The target was a dihydroneopterin aldolase/epimerase domain-containing protein from Helicobacter.

Target sequence: MPQSYEIVLENLSTQVIIGTLPSERERAQRVRIEAYICYERDGEAFLDYAQVRESIITHLQQARYYLLEEACDGVVAMLCARFPLITKLTLTLKKPDIFQDCCVGIRKSYP

Starting nanobody, numbered sequentially along the chain: EVQLVESGGGLVQAGGSLRLSCVASGITIINKILAWYRQPPGNERDWVATIYKGYTTYADSVKGRFTVSRDNAKNTLYLQMNSLEPEDTATYYCWDVLRRIWGQGTLVTVSS

Computed backbone of the complex, before any changes:
């Protein structure tokens, strides 16, 4: 019988170009990433969390998104298309350094 | 019933171009996560390209040569393949990520 598992990625950080301000287009800023990725294992198939982690980082660094909403949409689309075992996921992208008194971000769930 | 039907495959000489089509029925393709995969002879299916809204992504091996697009009025996904190489020989499939539906595939053979 297939079994369901969830990859837990927490506290992942990378430097990316993201945002609409001129300074944001010129200089990378820290983005913090959380992802909870459900998959089903049937037989020997599995979801490689190292590949998932690398795919998220590489995609964000290459895409140079303007809005966090767009970045969430793009990462979710890439992950779900590239890794067919994924059945559900929740992705959170945060800009931790833009306010002194809070950390803001955008969360997207798939489906 | 959701169906995906690929077409446009064939024999082409190296350096040539082909455009593959994937016609969807039972859903509209707008706002769907759709992908192209290919299966070279004797190998596993490899991811080629993804489209979602205005966002496209490509495998490194095809970047700059292949372009995925869609025509919402015709409910059709396209893969434009330029500068084809013998290594691009494969059966090409479209994939509806949310519904987990594959098309039947279309064969592309690139001769040297």
């Amino acid at each position: 019988m297939p079994q369901s598992y969830e990859i837990v990625l927490e506290n992942l950080s990378t430097q990316v170009i993201i945002g609409t301000l001129p300074s944001e287009r010129e200089r990378a800023q820290r983005v913090r990433i959380e992802a909870y990725i459900c998959y089903e294992r049937d037989g020997e198939a599995f979801l490689d969390y190292a590949q998932v982690r690398e795919s998220i980082i590489t995609h964000l660094q290459q895409a140079r998104y303007y809005l966090l909403e767009e970045a969430c949409d793009g990462v979710v689309a890439m992950l779900c298309a590239r890794f067919p075992l994924i059945t559900k996921l929740t992705l959170t992208l945060k800009k931790p350094d833009i306010f002194q008194d809070c950390c803001v971000g955008i969360r997207k769930s798939y489906p | 019933e959701v169906q995906l039907v690929e077409s446009g495959g064939g024999l082409v000489q190296a350096g040539g171009s082909l455009r593959l089509s994937c016609v969807a029925s039972g859903i509209t393709i707008i706002n769907k996560i759709l992908a192209w995969y290919r299966q070279p002879p004797g190998n596993e299916r490899d991811w080629v390209a993804t489209i979602y809204k205005g966002y496209t992504t490509y495998a490194d091996s095809v970047k700059g040569r292949f372009t995925v697009s869609r025509d919402n009025a015709k409910n059709t996904l396209y893969l434009q393949m330029n500068s084809l190489e013998p290594e691009d020989t494969a059966t090409y499939y479209c994939w509806d990520v949310l519904r987990r539906i594959w098309g039947q595939g279309t064969l592309v053979t690139v001769s040297s």

All structures and binding effects described here were computed, and none was measured.

## Variant 1: Y52F

Y52, in the binder's CDR2, lay against the target's helical residues D73 and A77. With Y52F, predicted binding went down. The variant could not be placed reliably on the target. Phenylalanine keeps the ring, so the missing hydroxyl may have mattered beside the acidic D73.

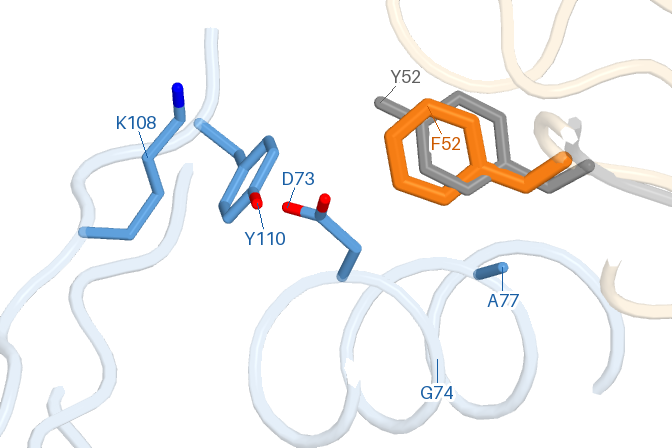
Y52F near target D73 and A77, with the old side chain gray, the new one orange and target residues blue. These views use one predicted model apiece and draw its polar contacts as dashes; the text goes by what most predictions agree on, which may be fewer bonds.

## Variant 2: L98I

L98, in CDR3, only grazed target Y110. Computed affinity following L98I turned out lower. The binding orientation became uncertain, and so faint a starting contact did not explain the loss.

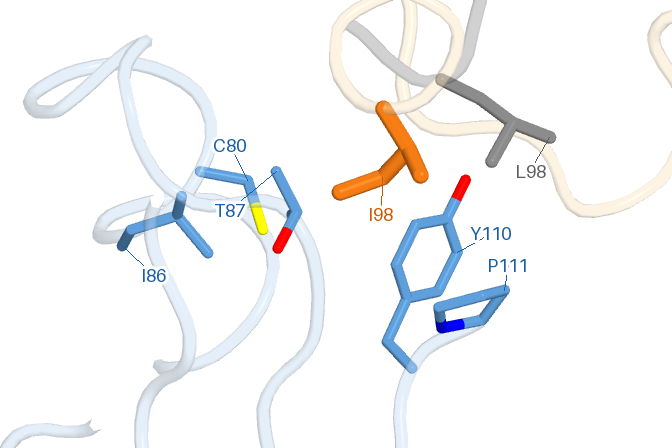
L98I near target I86, Y110 and P111.

## Variant 3: Y52G and R100K

Y52 rested on target D73 and A77, while R100 in CDR3 hydrogen-bonded to the backbone of target loop residues P84 and I86. For Y52G with R100K, the predicted outcome was a loss of affinity. No dependable complex emerged. Glycine removes the ring and lysine has fewer hydrogen-bond donors than arginine, so either could have been responsible.

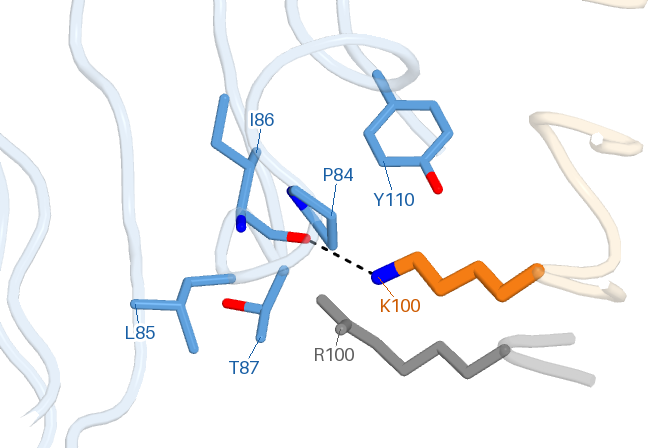
R100K beside target P84, L85 and I86.

## Variant 4: V97L

V97, in CDR3, sat against C80 and A81 on a target helix. What V97L did to modelled binding was to weaken it. The pose was left in doubt, perhaps because the longer leucine did not fit so close to the helix.

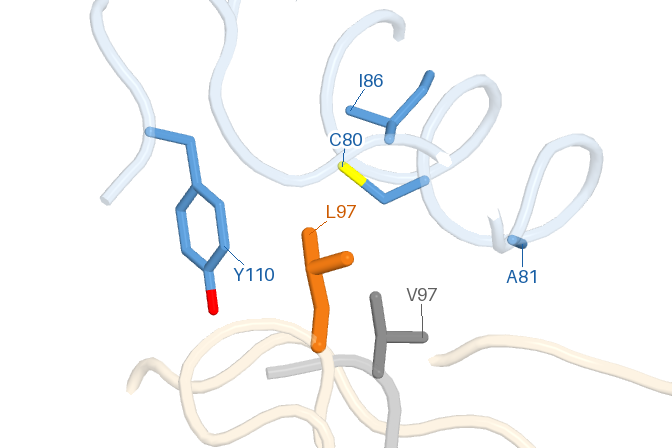
V97L near target C80, A81 and Y110.

## Variant 5: L98F

This mutation put an aromatic ring where L98 brushed target Y110. Predicted affinity after L98F came out lower. The model settled on no clear arrangement. Together with L98I, this suggested that swapping in other hydrophobic shapes offered little here.

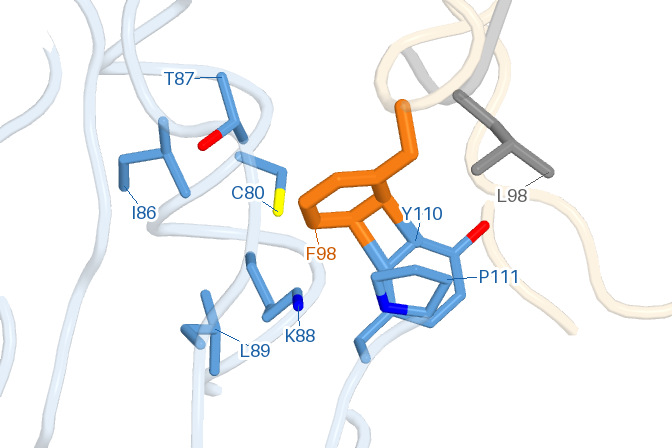
L98F near target I86, Y110 and P111.

## Variant 6: Y52F and Y55W

In CDR2, Y52 covered target D73 and A77, and Y55 leaned on target Y65 and E70. The prediction for Y52F with Y55W was reduced affinity. Docking was uncertain. Y52F had already fared poorly alone, so the effect of tryptophan remained unknown.

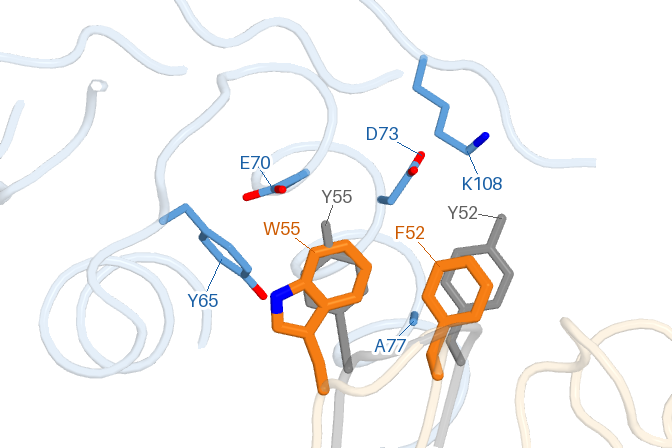
Y55W and Y52F near target Y65, E70, D73 and A77.

## Variant 7: R100E

R100 hydrogen-bonded to the target backbone at P84 and I86. With R100E, computed binding fell, and the complex was poorly defined. Glutamate cannot donate hydrogen bonds to backbone carbonyls as arginine can, which probably cost the binder its hold on this loop.

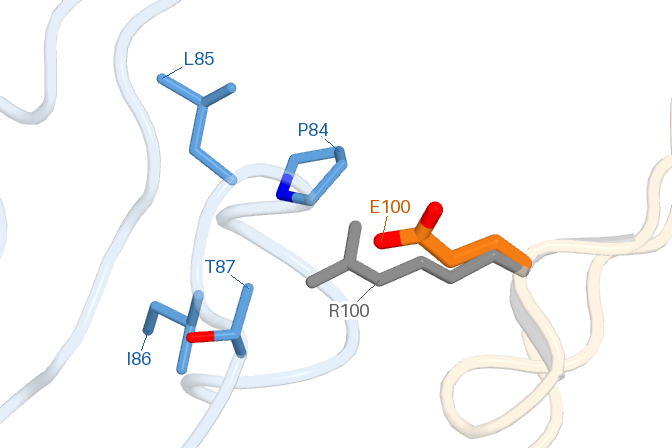
R100E near target P84 and I86, with the variant laid onto the earlier design's pose.

## Variant 8: Y52R and R100V

Y52 contacted target D73 and A77, and R100 held the backbone of target P84 and I86. Affinity following Y52R with R100V was predicted to be lower. No trustworthy pose showed whether the new arginine could pair with D73. The ring and the loop-binding side chain were removed together, so neither could be singled out.

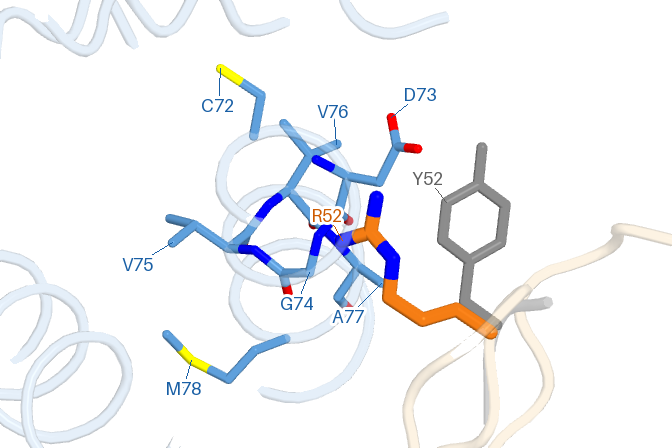
Y52R near target D73 and A77, with the variant laid onto the earlier design's pose.

## Variant 9: G54R

G54, in CDR2, had no lasting contact with the target. For G54R, the predicted outcome was a gain of affinity. R54 formed a salt bridge with target E70, and the gain plausibly came from adding a complementary charge without giving up an existing side chain. This variant became the current lead.

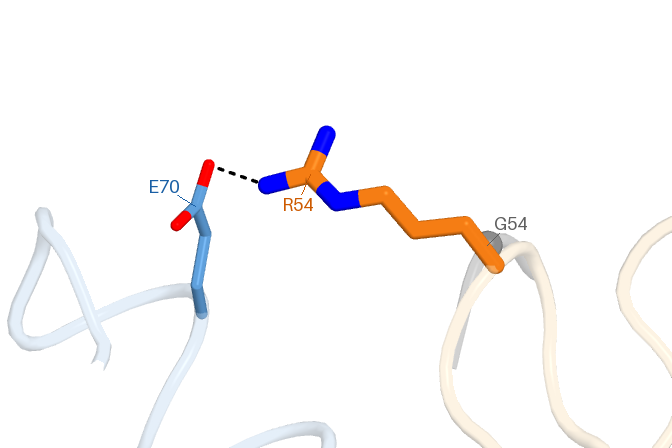
G54R with target E70.

## Variant 10: Y52V

In the current lead, Y52 still lay across target D73 and A77. What happened to predicted binding with Y52V was that it dropped sharply. The binder's placement became unreliable. Valine lacks both the ring and the hydroxyl, and was probably too short to cover this stretch of helix.

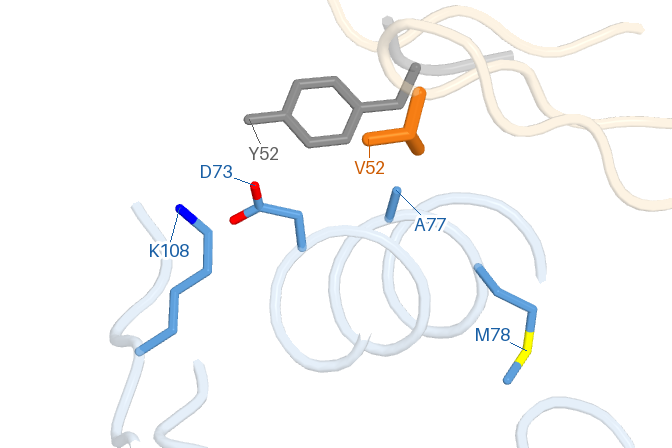
Y52V near target D73 and A77, with the variant laid onto the earlier design's pose.

## Variant 11: Y52F and R100Y

Y52 met target D73 and A77, while R100 bonded to the backbone of target P84 and I86. Modelled affinity following Y52F with R100Y turned out much lower. No convincing complex was found. Y52F was already suspect, and tyrosine may have been a poor substitute for arginine's hydrogen bonding.

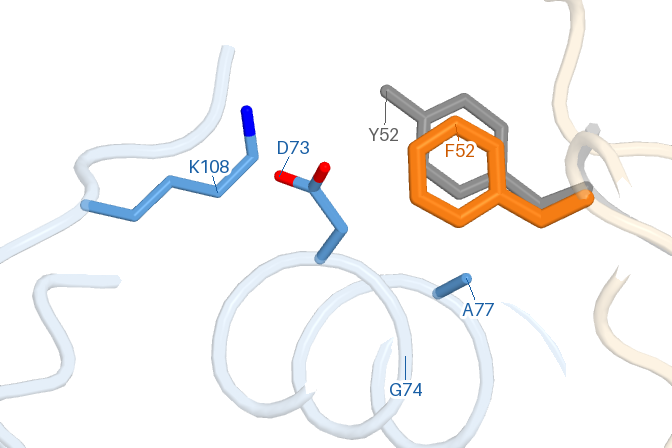
Y52F near target D73 and A77, with the variant laid onto the earlier design's pose.

## Variant 12: T57S

T57, in CDR2, touched the target's helical M78. The computed result for T57S was higher affinity. S57 still touched M78, so the contacts did not account for the benefit of dropping a methyl group. The current lead now carried G54R and T57S.

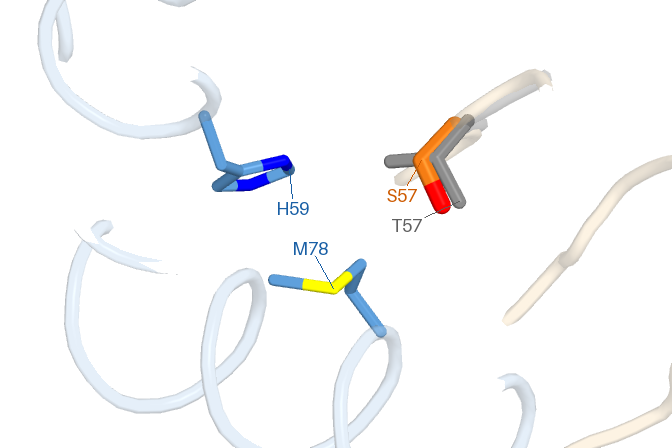
T57S near target H59 and M78.

## Variant 13: I33V

I33, in CDR1, spanned A77 on a target helix and Y110 on a strand. With I33V, predicted binding went down steeply, and the pose became doubtful. Valine is only one carbon shorter, which suggested that this site needed isoleucine's full reach.

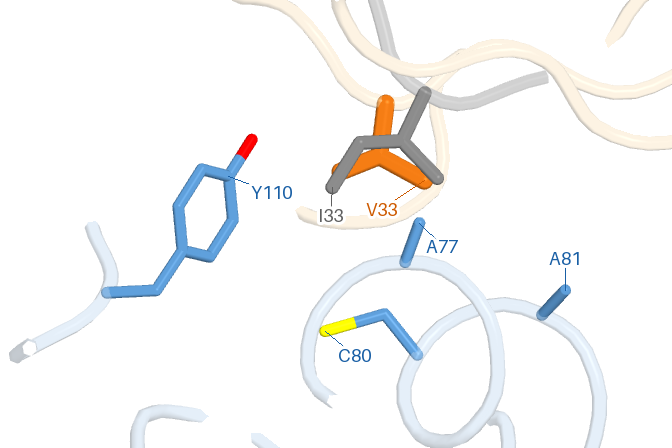
I33V near target A77 and Y110.

## Variant 14: V97W and R100Y

V97 now nestled against target C80, A81 and Y110, and R100 bonded to the backbone of target P84 and I86. Affinity after V97W with R100Y was computed to be far lower. The interface could not be modelled with confidence. Tryptophan may have crowded a site where leucine had already fared poorly, but losing R100 could also have contributed.

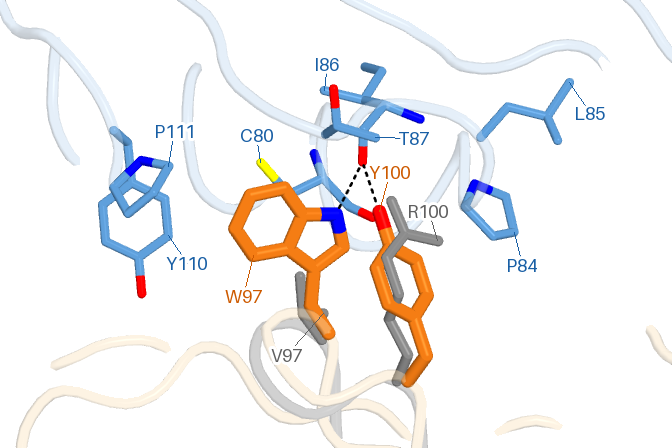
V97W and R100Y near target C80, P84, I86 and Y110.

## Variant 15: I33L

I33 bridged target A77 and Y110. For I33L, the predicted outcome was a large loss of affinity. L33 kept A77 but lost Y110, while binder Y55 came away from target G74 and binder S57 from target M78. Leucine matches isoleucine in size, so branching appeared to matter as well as length.

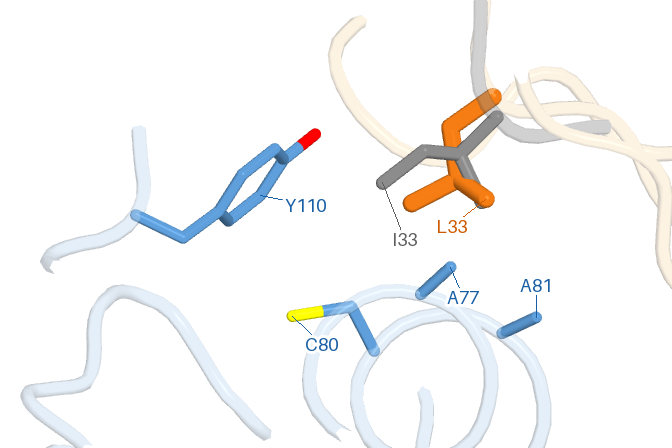
I33L near target A77 and Y110.

## Variant 16: W95M

W95, at the base of CDR3, made only glancing contact with target A81 and P84. What W95M did to modelled binding was to weaken it greatly. M95 had no steady target contact, and the pose shifted.

Binder Y37 and W47 gained contact with target A81, and Y52 hydrogen-bonded to target D73. However, I33 left target Y110, T50 left target A81, and Y37 lost its hydrogen bond to the backbone of target R82. The tryptophan may have braced the binder's own binding face.

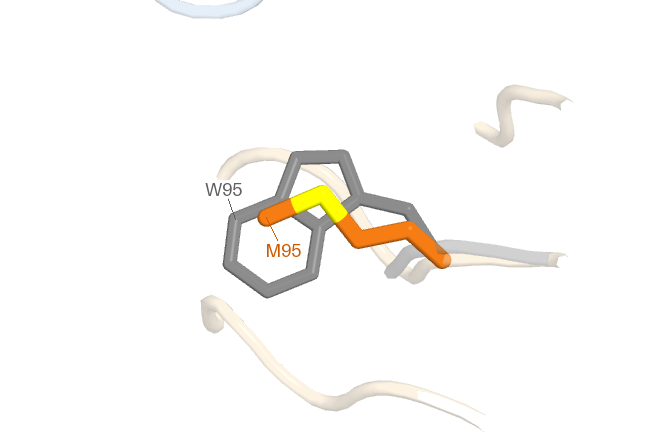
W95M, with the old binder laid onto the new pose and no target residue close enough to draw.

## Variant 17: I33Q

I33 supplied a hydrophobic surface to target A77 and Y110. Predicted affinity following I33Q turned out much lower. No clear binding mode remained. Glutamine is polar and lacks isoleucine's branching, and this site seemed to need both a nonpolar surface and a particular shape.

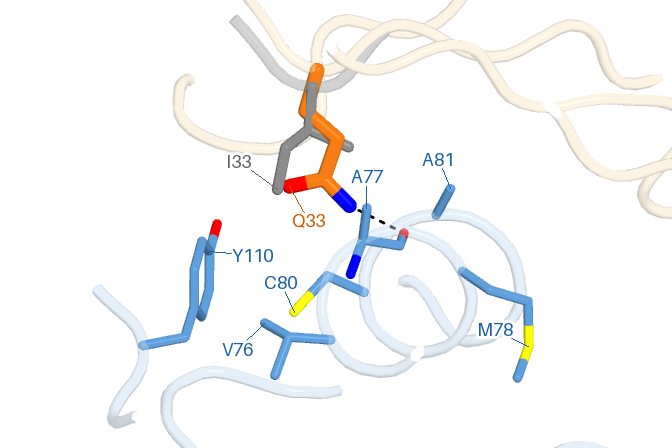
I33Q near target A77 and Y110.

## Variant 18: Y55S and L98D

In the current lead, Y55 lay against target Y65, E70, D73 and G74, and L98 touched target P111. The prediction for Y55S with L98D was a large gain of affinity. S55 stayed against target Y65 and hydrogen-bonded to it, while D98 hydrogen-bonded to target Y110.

Small polar side chains may have suited these tyrosines better than bulky ones, though the credit could not be divided between the mutations. Both joined G54R and T57S in the current lead.

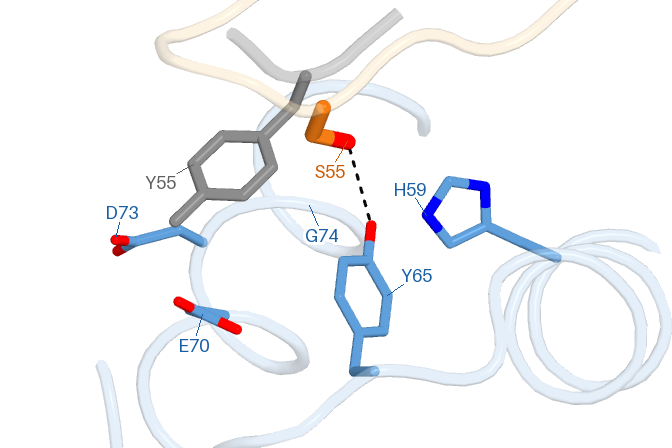
Y55S near target Y65, E70, D73 and G74.

## Variant 19: I33L and Y52K

I33 rested on target A77 and Y110, and Y52 on target D73 and A77. With I33L and Y52K, computed binding fell heavily. The pose was too uncertain to read contacts from. I33L alone had been costly in an earlier lead, so the contribution of lysine was unresolved.

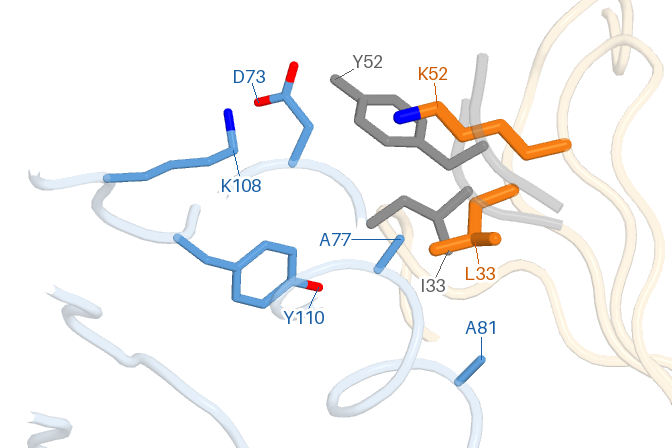
I33L and Y52K near target D73, A77 and Y110.

## The resulting design

Variant 18 was the best overall, carrying G54R, Y55S, T57S and L98D. It had a confidently modelled interface and was predicted to bind far better than the starting nanobody.

Final sequence: EVQLVESGGGLVQAGGSLRLSCVASGITIINKILAWYRQPPGNERDWVATIYKRSTSYADSVKGRFTVSRDNAKNTLYLQMNSLEPEDTATYYCWDVDRRIWGQGTLVTVSS

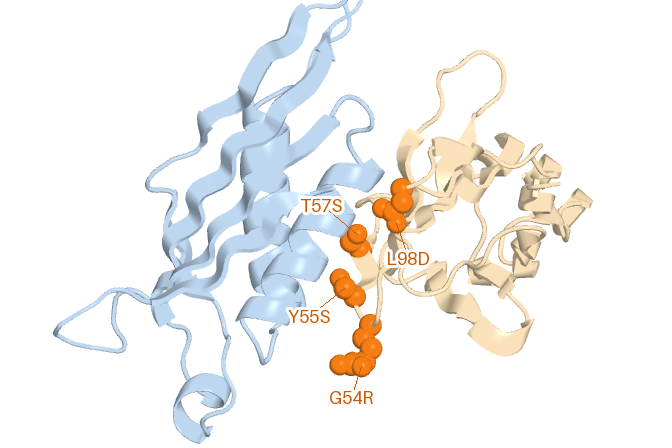
The final complex, with the target pale blue, the binder pale orange and side chains that differ from the start as orange spheres.

## What the target wanted

The predictions favored keeping the binder's fit around target A77, C80 and A81. That meant isoleucine at 33 reaching to target Y110, tyrosine at 52 over target D73 and A77, and a compact valine at 97. They also favored R100 for bonding to the backbone of target P84 and I86, and W95 despite its slight direct contact.

Several untested binder residues completed the final interface. Y37 bonded to the backbone of target A81 and R82, W47 rested on M78 and R82, T50 touched A77 and A81, and K63 hydrogen-bonded to Q62.

Around that core, the predictions favored positive charge near target E70 and D73. The R54 salt bridge to E70 was not among the final contacts, but binder K53 paired with D73. They also favored serine at 57 against target M78, and the combination of serine at 55 and aspartate at 98, hydrogen-bonding to target Y65 and Y110.

The changes to avoid, by these predictions, were even conservative substitutions at binder positions 33, 52 and 97, charge reversal at 100, methionine at 95, and isoleucine or phenylalanine at 98.